Engineer: The target is shikimate kinase, an enzyme of the pathway that leads to the aromatic amino acids. Its sequence is: MKNIILIGMPGAGKSTVGVLLAKSMGYDFVDADLVIQKQQGTKLQNIIDDRGLDGFKQAEEQALLSINDKKAIIATGGSAVFSAAGMAHLKENGICVYLRVDEQELIRRLTNIKTRGIACRPGETVAEIIAEREVYYNRYADITIDCLNTTAEQVVGMIMDRIK

The starting design is a 90-residue minibinder: SELEKLAEYYIKKGVKLVAKAFGLDKKEAKELEKRFRKLFSKYLKYAIRQFAKIFKKYNVEELEDPELMRKAAMELIKFLMSMELMFGDN

The two are predicted to dock like this:
Amino acid sequence: MKNIILIGMPGAGKSTVGVLLAKSMGYDFVDADLVIQKQQGTKLQNIIDDRGLDGFKQAEEQALLSINDKKAIIATGGSAVFSAAGMAHLKENGICVYLRVDEQELIRRLTNIKTRGIACRPGETVAEIIAEREVYYNRYADITIDCLNTTAEQVVGMIMDRIK
Amino acid sequence: SELEKLAEYYIKKGVKLVAKAFGLDKKEAKELEKRFRKLFSKYLKYAIRQFAKIFKKYNVEELEDPELMRKAAMELIKFLMSMELMFGDN
């Protein structure tokens, strides 16, 4: 009866896994980014462009707090975990599932900047960003799914096995 | 438009700064340029403001100190990757 809240980095497959999981469980699918856009009457890009990151985070928190769906898979955007109030609200009647992508794979995806012997700092920067996000994902995760070398269908099965 | 010309300026100067600071080859610099262009195409005004802040902080137009060049380049990369990590393509 609890909602399933999907968190994780871009490229973790939150939307694809979320839709498939909703089908398998007979649940609704809610995309928090679409809730933000509906409430604000504009696209996320416009919100950020006009109001900056701070304004976007305020709009995102408002959207998260407004989600009261039941029997739903709730896919969150990459910055949702920075809203303590939003995450607490979602977790009141939800199981938070962290879709974890391998760190080295994320580094490859986010950087085409090869390191020199003494200048691996762009790779270090990606690792620092990932590590910072990981703290937040681990803070809220009830279940962590390692997605290395998995299909979306396999990830759905792993989630269902863990929530029984 | 004036904003698009300003964005082009920041994109080209930003790529040049990062490439010099970290020794990027042609292919790496071109890929970085594509990523900067995608950022500015999505967040034109916001990206301009953030690049302008960093350029002013380090006086990038006249910057010759390699250590400061690396710091300025790192701030541009952190901004790019932070936006990609939070708002990457769905």

What is the site like?

Analyst: One helical region of the target presents Q45, I48, D49, D50, L53 and F56, and another presents T125, V126, I129 and R133. The site also takes in L110 and loop residues such as M9, P10 and G78, so it mixes hydrophobic and charged surfaces. All structures and effects on binding here are computed, with outcomes taken from an interface score rather than an experiment.

Engineer: What does the first round, F87L in the binder, do?

Analyst: It is predicted to be neutral. In helix 4, phenylalanine rests against target I48, L53 and F56. The smaller leucine keeps I48 and F56, and losing L53 has no evident cost. The starting design remains the baseline, the best design so far, on which each change is made.

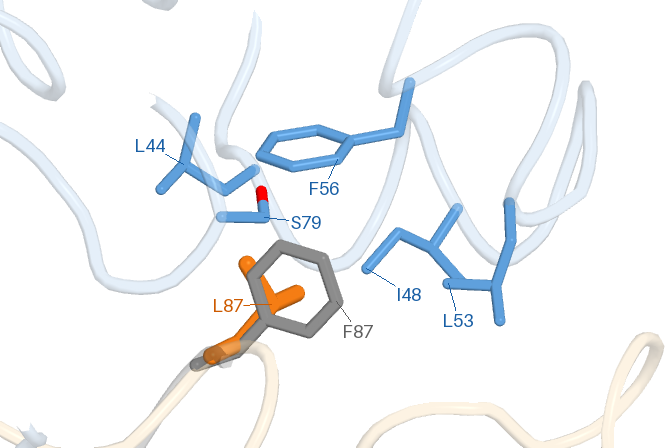
F87L is shown with the old side chain in gray, the new one in orange, and target L44, I48, L53, F56 and S79 in blue. Here and below, any dashes link polar atoms that lie close in one sampled model; the text goes by what most predictions agree on, which may be fewer bonds.

Engineer: And a charge at that position, F87R?

Analyst: That is predicted to be harmless too, and the baseline stays. The binder shifts, arginine leaves the phenylalanine's hydrophobic patch for target L110, and binder N90 gains a hydrogen bond to target D31. The new contacts may offset the old ones.

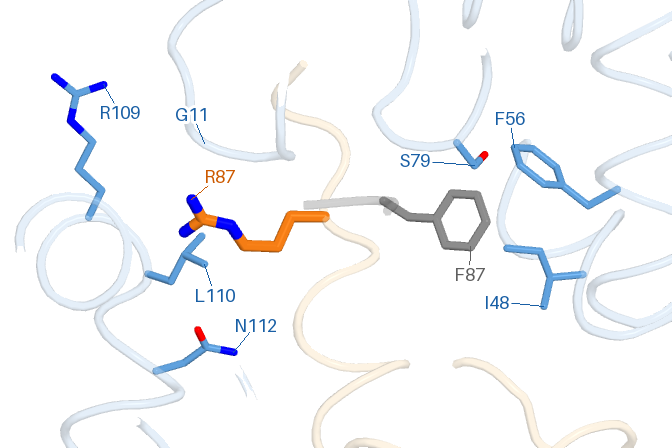
F87R is shown with target residues including I48, F56 and L110.

Engineer: What about Y46F/M69A?

Analyst: The modelled interface improves, and this becomes the baseline. In helix 3, either ring at 46 lies against target I48, D49, G52 and L53, with a backbone hydrogen bond to D49. Position 69 in helix 4 has no persistent target contact before or after. Dropping the hydroxyl may suit a partly hydrophobic surface, but the contacts do not explain the gain, and neither change can be credited alone.

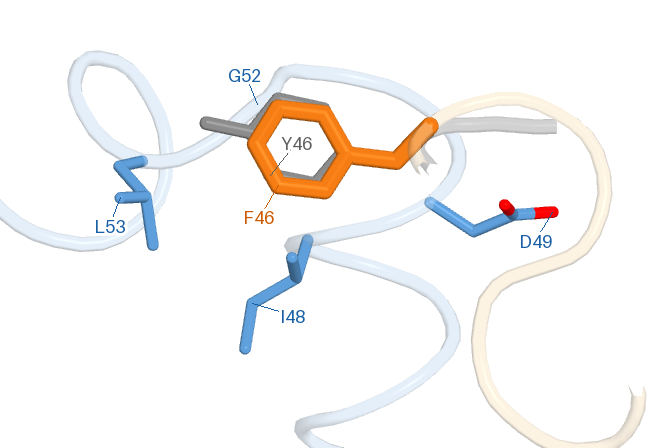
Y46F is shown with target I48, D49, G52 and L53.

Engineer: How does G88I fare?

Analyst: It is level with the baseline by the score and is not kept. This loop glycine has no lasting contact, whereas isoleucine reaches target L110. Meanwhile binder F87 leaves target I48, L53 and F56, so one hydrophobic contact area seems to be traded for another.

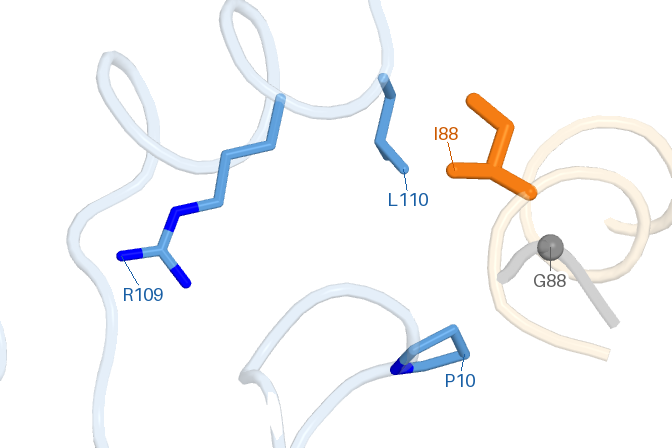
G88I is shown with target P10, R109 and L110.

Engineer: And G88D?

Analyst: It is predicted to be harmful. Unlike glycine, aspartate forms a salt bridge with target R109, while target L53 loses binder F87 and gains binder M86. The cost of stripping water from the carboxylate may outweigh the bridge, though the contacts leave the cause uncertain.

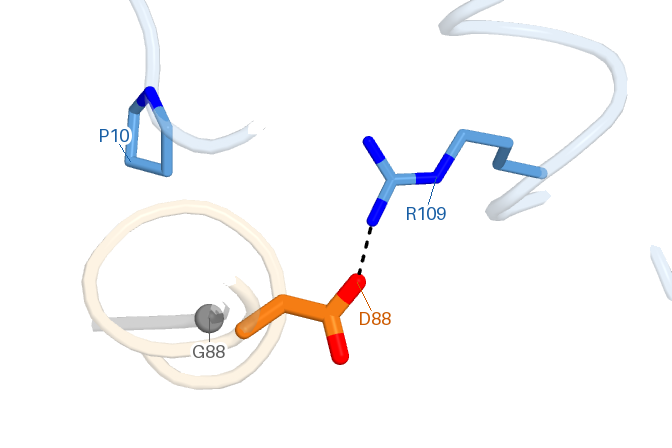
G88D is shown with target P10 and R109.

Engineer: What comes of K42H/M74E?

Analyst: The pair is inferior by the score. In helix 2, histidine sits against target Q45, which lysine only grazes. In helix 4, glutamate gives up methionine's faint contact with target T125. Both changes make the binder more negative, which might suit a site containing D49 and D50 poorly, but their effects cannot be separated.

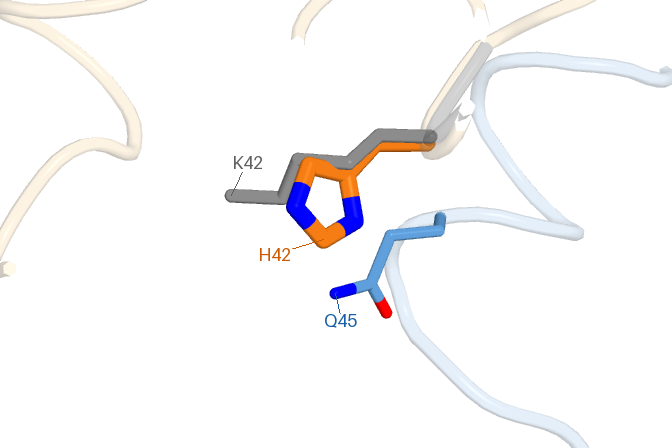
K42H is shown with target Q45.

Engineer: What does L85M do?

Analyst: The modelled interface deteriorates. From helix 4, leucine nestles among target M9, L110 and I129. Methionine keeps these and adds I130, but binder F46 no longer leans on target D49. The compact, branched leucine probably fits better than a long, flexible chain, even one that reaches further.

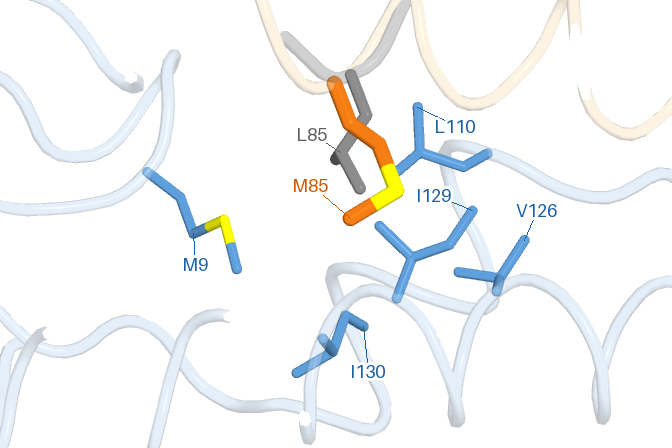
L85M is shown with target M9, L110, V126, I129 and I130.

Engineer: How about Y43D?

Analyst: It is predicted to be strongly deleterious. This loop tyrosine lies across target Q45 and I48, and with aspartate the binder cannot be placed reliably, so there are no new contacts to read. A plausible cause is the exchange of a broad ring for a short acid beside the target's hydrophobic I48 and acidic D49.

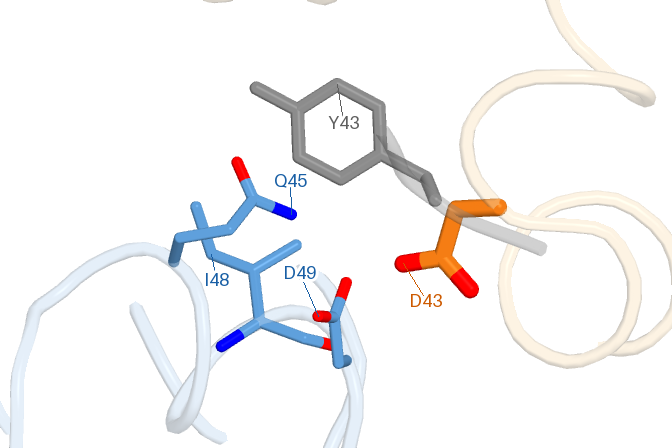
Y43D is shown with target Q45, I48 and D49.

Engineer: What happens with S82Y?

Analyst: This change is predicted to be beneficial and joins the baseline. Serine in helix 4 only brushes target I129. Tyrosine spans target L53 and I129 and hydrogen-bonds to R133, so its ring likely fills a hydrophobic gap while its hydroxyl finds a polar partner. Binder K42 also gains a backbone hydrogen bond to target Q45, and binder M86 meets target P10.

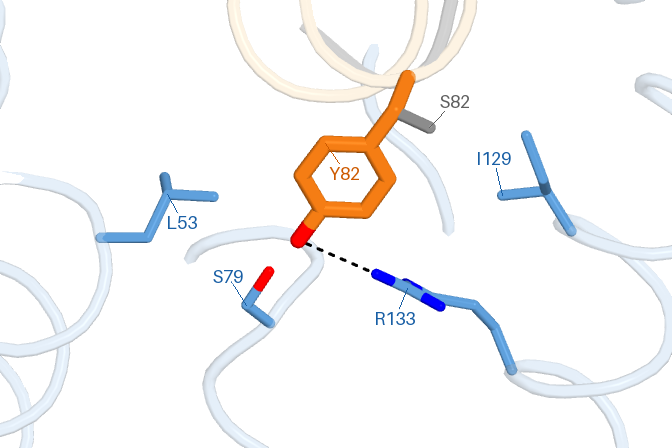
S82Y is shown with target L53, S79, I129 and R133.

Engineer: And R70M?

Analyst: It is predicted to be neutral and is not carried forward. Neither arginine nor methionine at this helix 4 position stays in contact with the target.

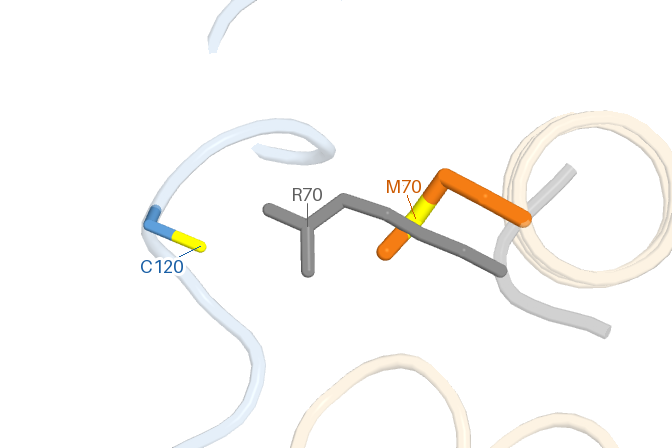
R70M is shown with target C120.

Engineer: How does the round with M74R/M86N go?

Analyst: The modelled interface deteriorates sharply. In helix 4, position 74 swaps contact with target R121 for a hydrogen bond to T125. Methionine at 86 fits against target P10, G78 and R133, whereas asparagine meets S79 and hydrogen-bonds to R133. Binder E28 and E31 gain target I113 and N112 respectively, but binder K42 loses its hold on target Q45, and binder F46 stops leaning on target D49. The new polar bonds seem a poor substitute for the lost packing, though neither change can be blamed alone.

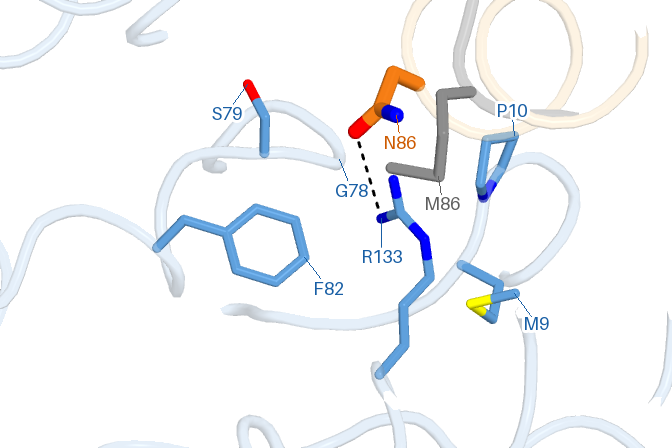
M86N is shown with target residues including P10, G78, S79 and R133.

Engineer: What is the result of F46S?

Analyst: It is far inferior by the score. Serine keeps the backbone hydrogen bond to target D49 and adds bonds to the backbone of I48 and D49. However, the ring's cover over target I48, D49, G52 and L53 is gone, and the binder shifts. Since tyrosine and phenylalanine both supply that cover, a large ring probably helps seat the binder.

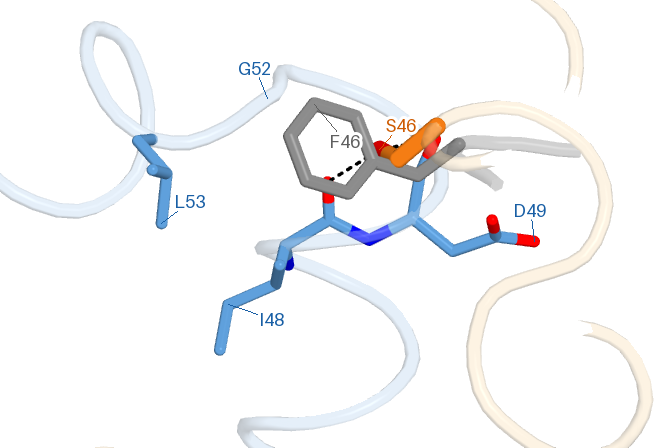
F46S is shown with target I48, D49, G52 and L53.

Engineer: And R70K/N90G?

Analyst: Together they are predicted to be harmless, leaving the baseline as it is. Lysine at 70 brings a positive charge near target R121, where arginine has no regular contact. Glycine at the binder's tail drops asparagine's light contact with target P10, G11 and L110. Any repulsion or loss appears small overall.

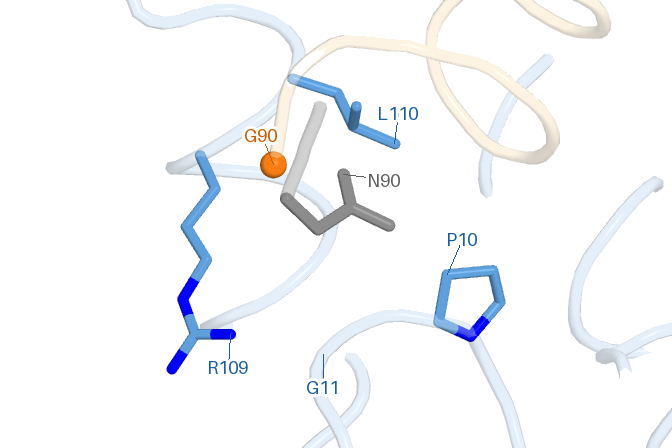
N90G is shown with target P10, G11, R109 and L110.

Engineer: What does Y43N give?

Analyst: It is predicted to be deleterious. Asparagine hydrogen-bonds to the backbone of target Q45 but lacks the ring's broad contact with Q45 and I48, and binder K42 no longer rests on Q45. As both a neutral and an acidic replacement fare badly, losing the ring is likely a problem in itself.

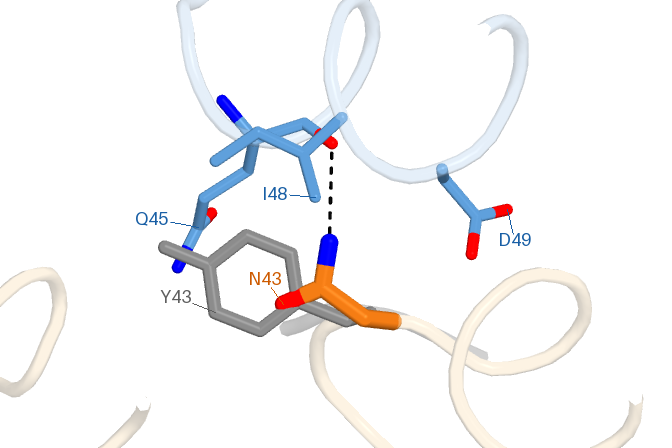
Y43N is shown with target Q45, I48 and D49.

Engineer: How about L44P in the binder?

Analyst: It is superior by the score and enters the baseline. Leucine makes a backbone hydrogen bond to target D49. Proline, which has no amide hydrogen, instead sits against D49, and binder Y43 now touches that residue too. Proline often suits the start of a helix, as here in helix 3, and may stiffen the turn in a useful shape.

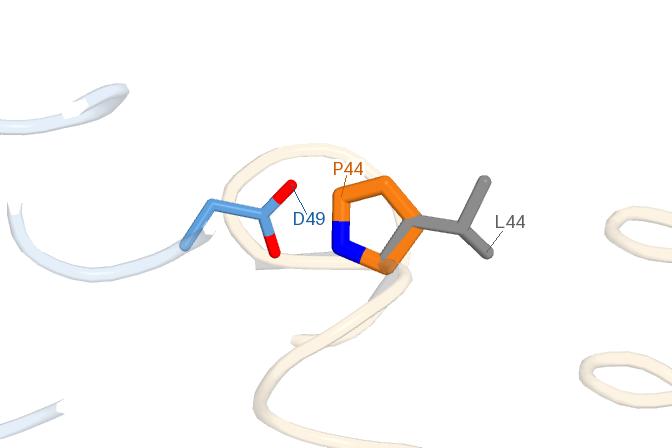
L44P is shown with target D49.

Engineer: What follows from M86Y?

Analyst: It is predicted to be harmful. Tyrosine keeps target R133, reaches M9 and I129, and hydrogen-bonds to the I129 backbone, but abandons methionine's contacts with P10 and G78. Asparagine also loses those, which suggests that flexible methionine is the better match for these target loops.

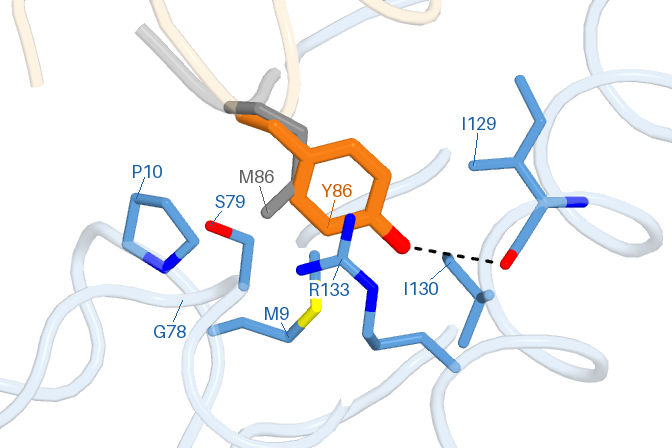
M86Y is shown with target residues including M9, P10, G78, I129 and R133.

Engineer: And R70L?

Analyst: It is inferior by the score. Neither side chain holds a target contact, and methionine here is tolerated, so the contacts offer no explanation.

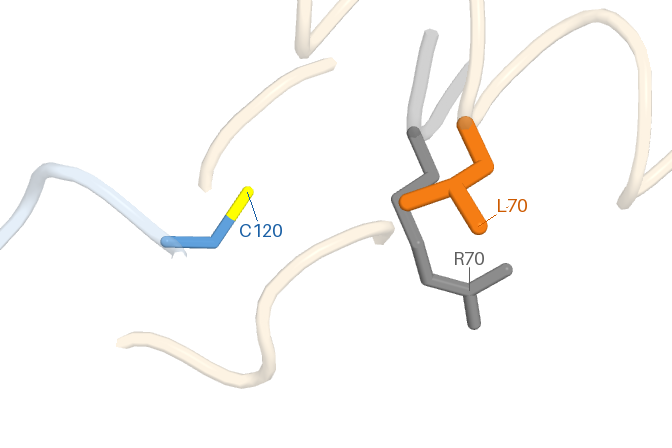
R70L is shown with target C120.

Engineer: Which design is best overall?

Analyst: The one carrying L44P/Y46F/M69A/S82Y. It is far superior to the start by the score, and its interface is predicted with confidence. Its sequence is: SELEKLAEYYIKKGVKLVAKAFGLDKKEAKELEKRFRKLFSKYPKFAIRQFAKIFKKYNVEELEDPELARKAAMELIKFLMYMELMFGDN

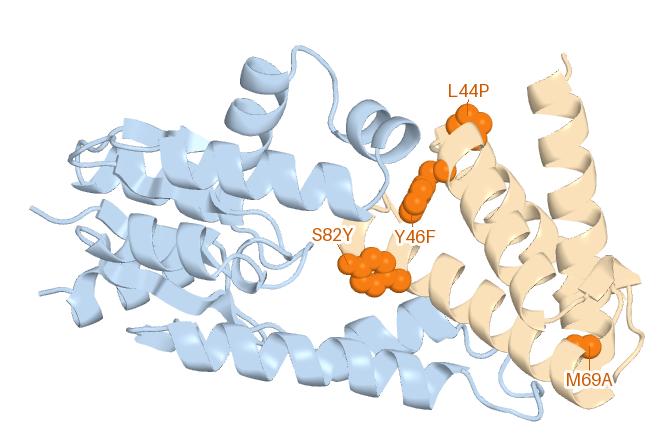
The whole final complex is shown with the target in pale blue, the binder in pale orange, and the side chains that differ from the start as orange spheres.

Engineer: So what does this target want from a binder?

Analyst: The predictions favor a binder that grips both helical regions. Binder residues 42 to 49 wrap the target from Q45 to L53, with aromatic rings preferred at 43 and 46 and proline at 44. Binder K45 and R49 add hydrogen bonds to target D49, and K45 forms a salt bridge with target D50, though no round tests either residue.

On binder helix 4, the predictions favor tyrosine at 82 to link target L53, I129 and R133, leucine at 85 against target M9 and L110, and methionine at 86 against target P10, G78 and R133. Binder position 87 is more forgiving, accepting leucine or arginine.

They argue against small polar residues at 43 or 46, methionine at 85, tyrosine at 86, aspartate at 88 and leucine at 70, as well as the pairs K42H/M74E and M74R/M86N. An added hydrogen bond is favored when it comes with hydrophobic fit, as at 82, and disfavored when it replaces that fit, as at 43 and 46.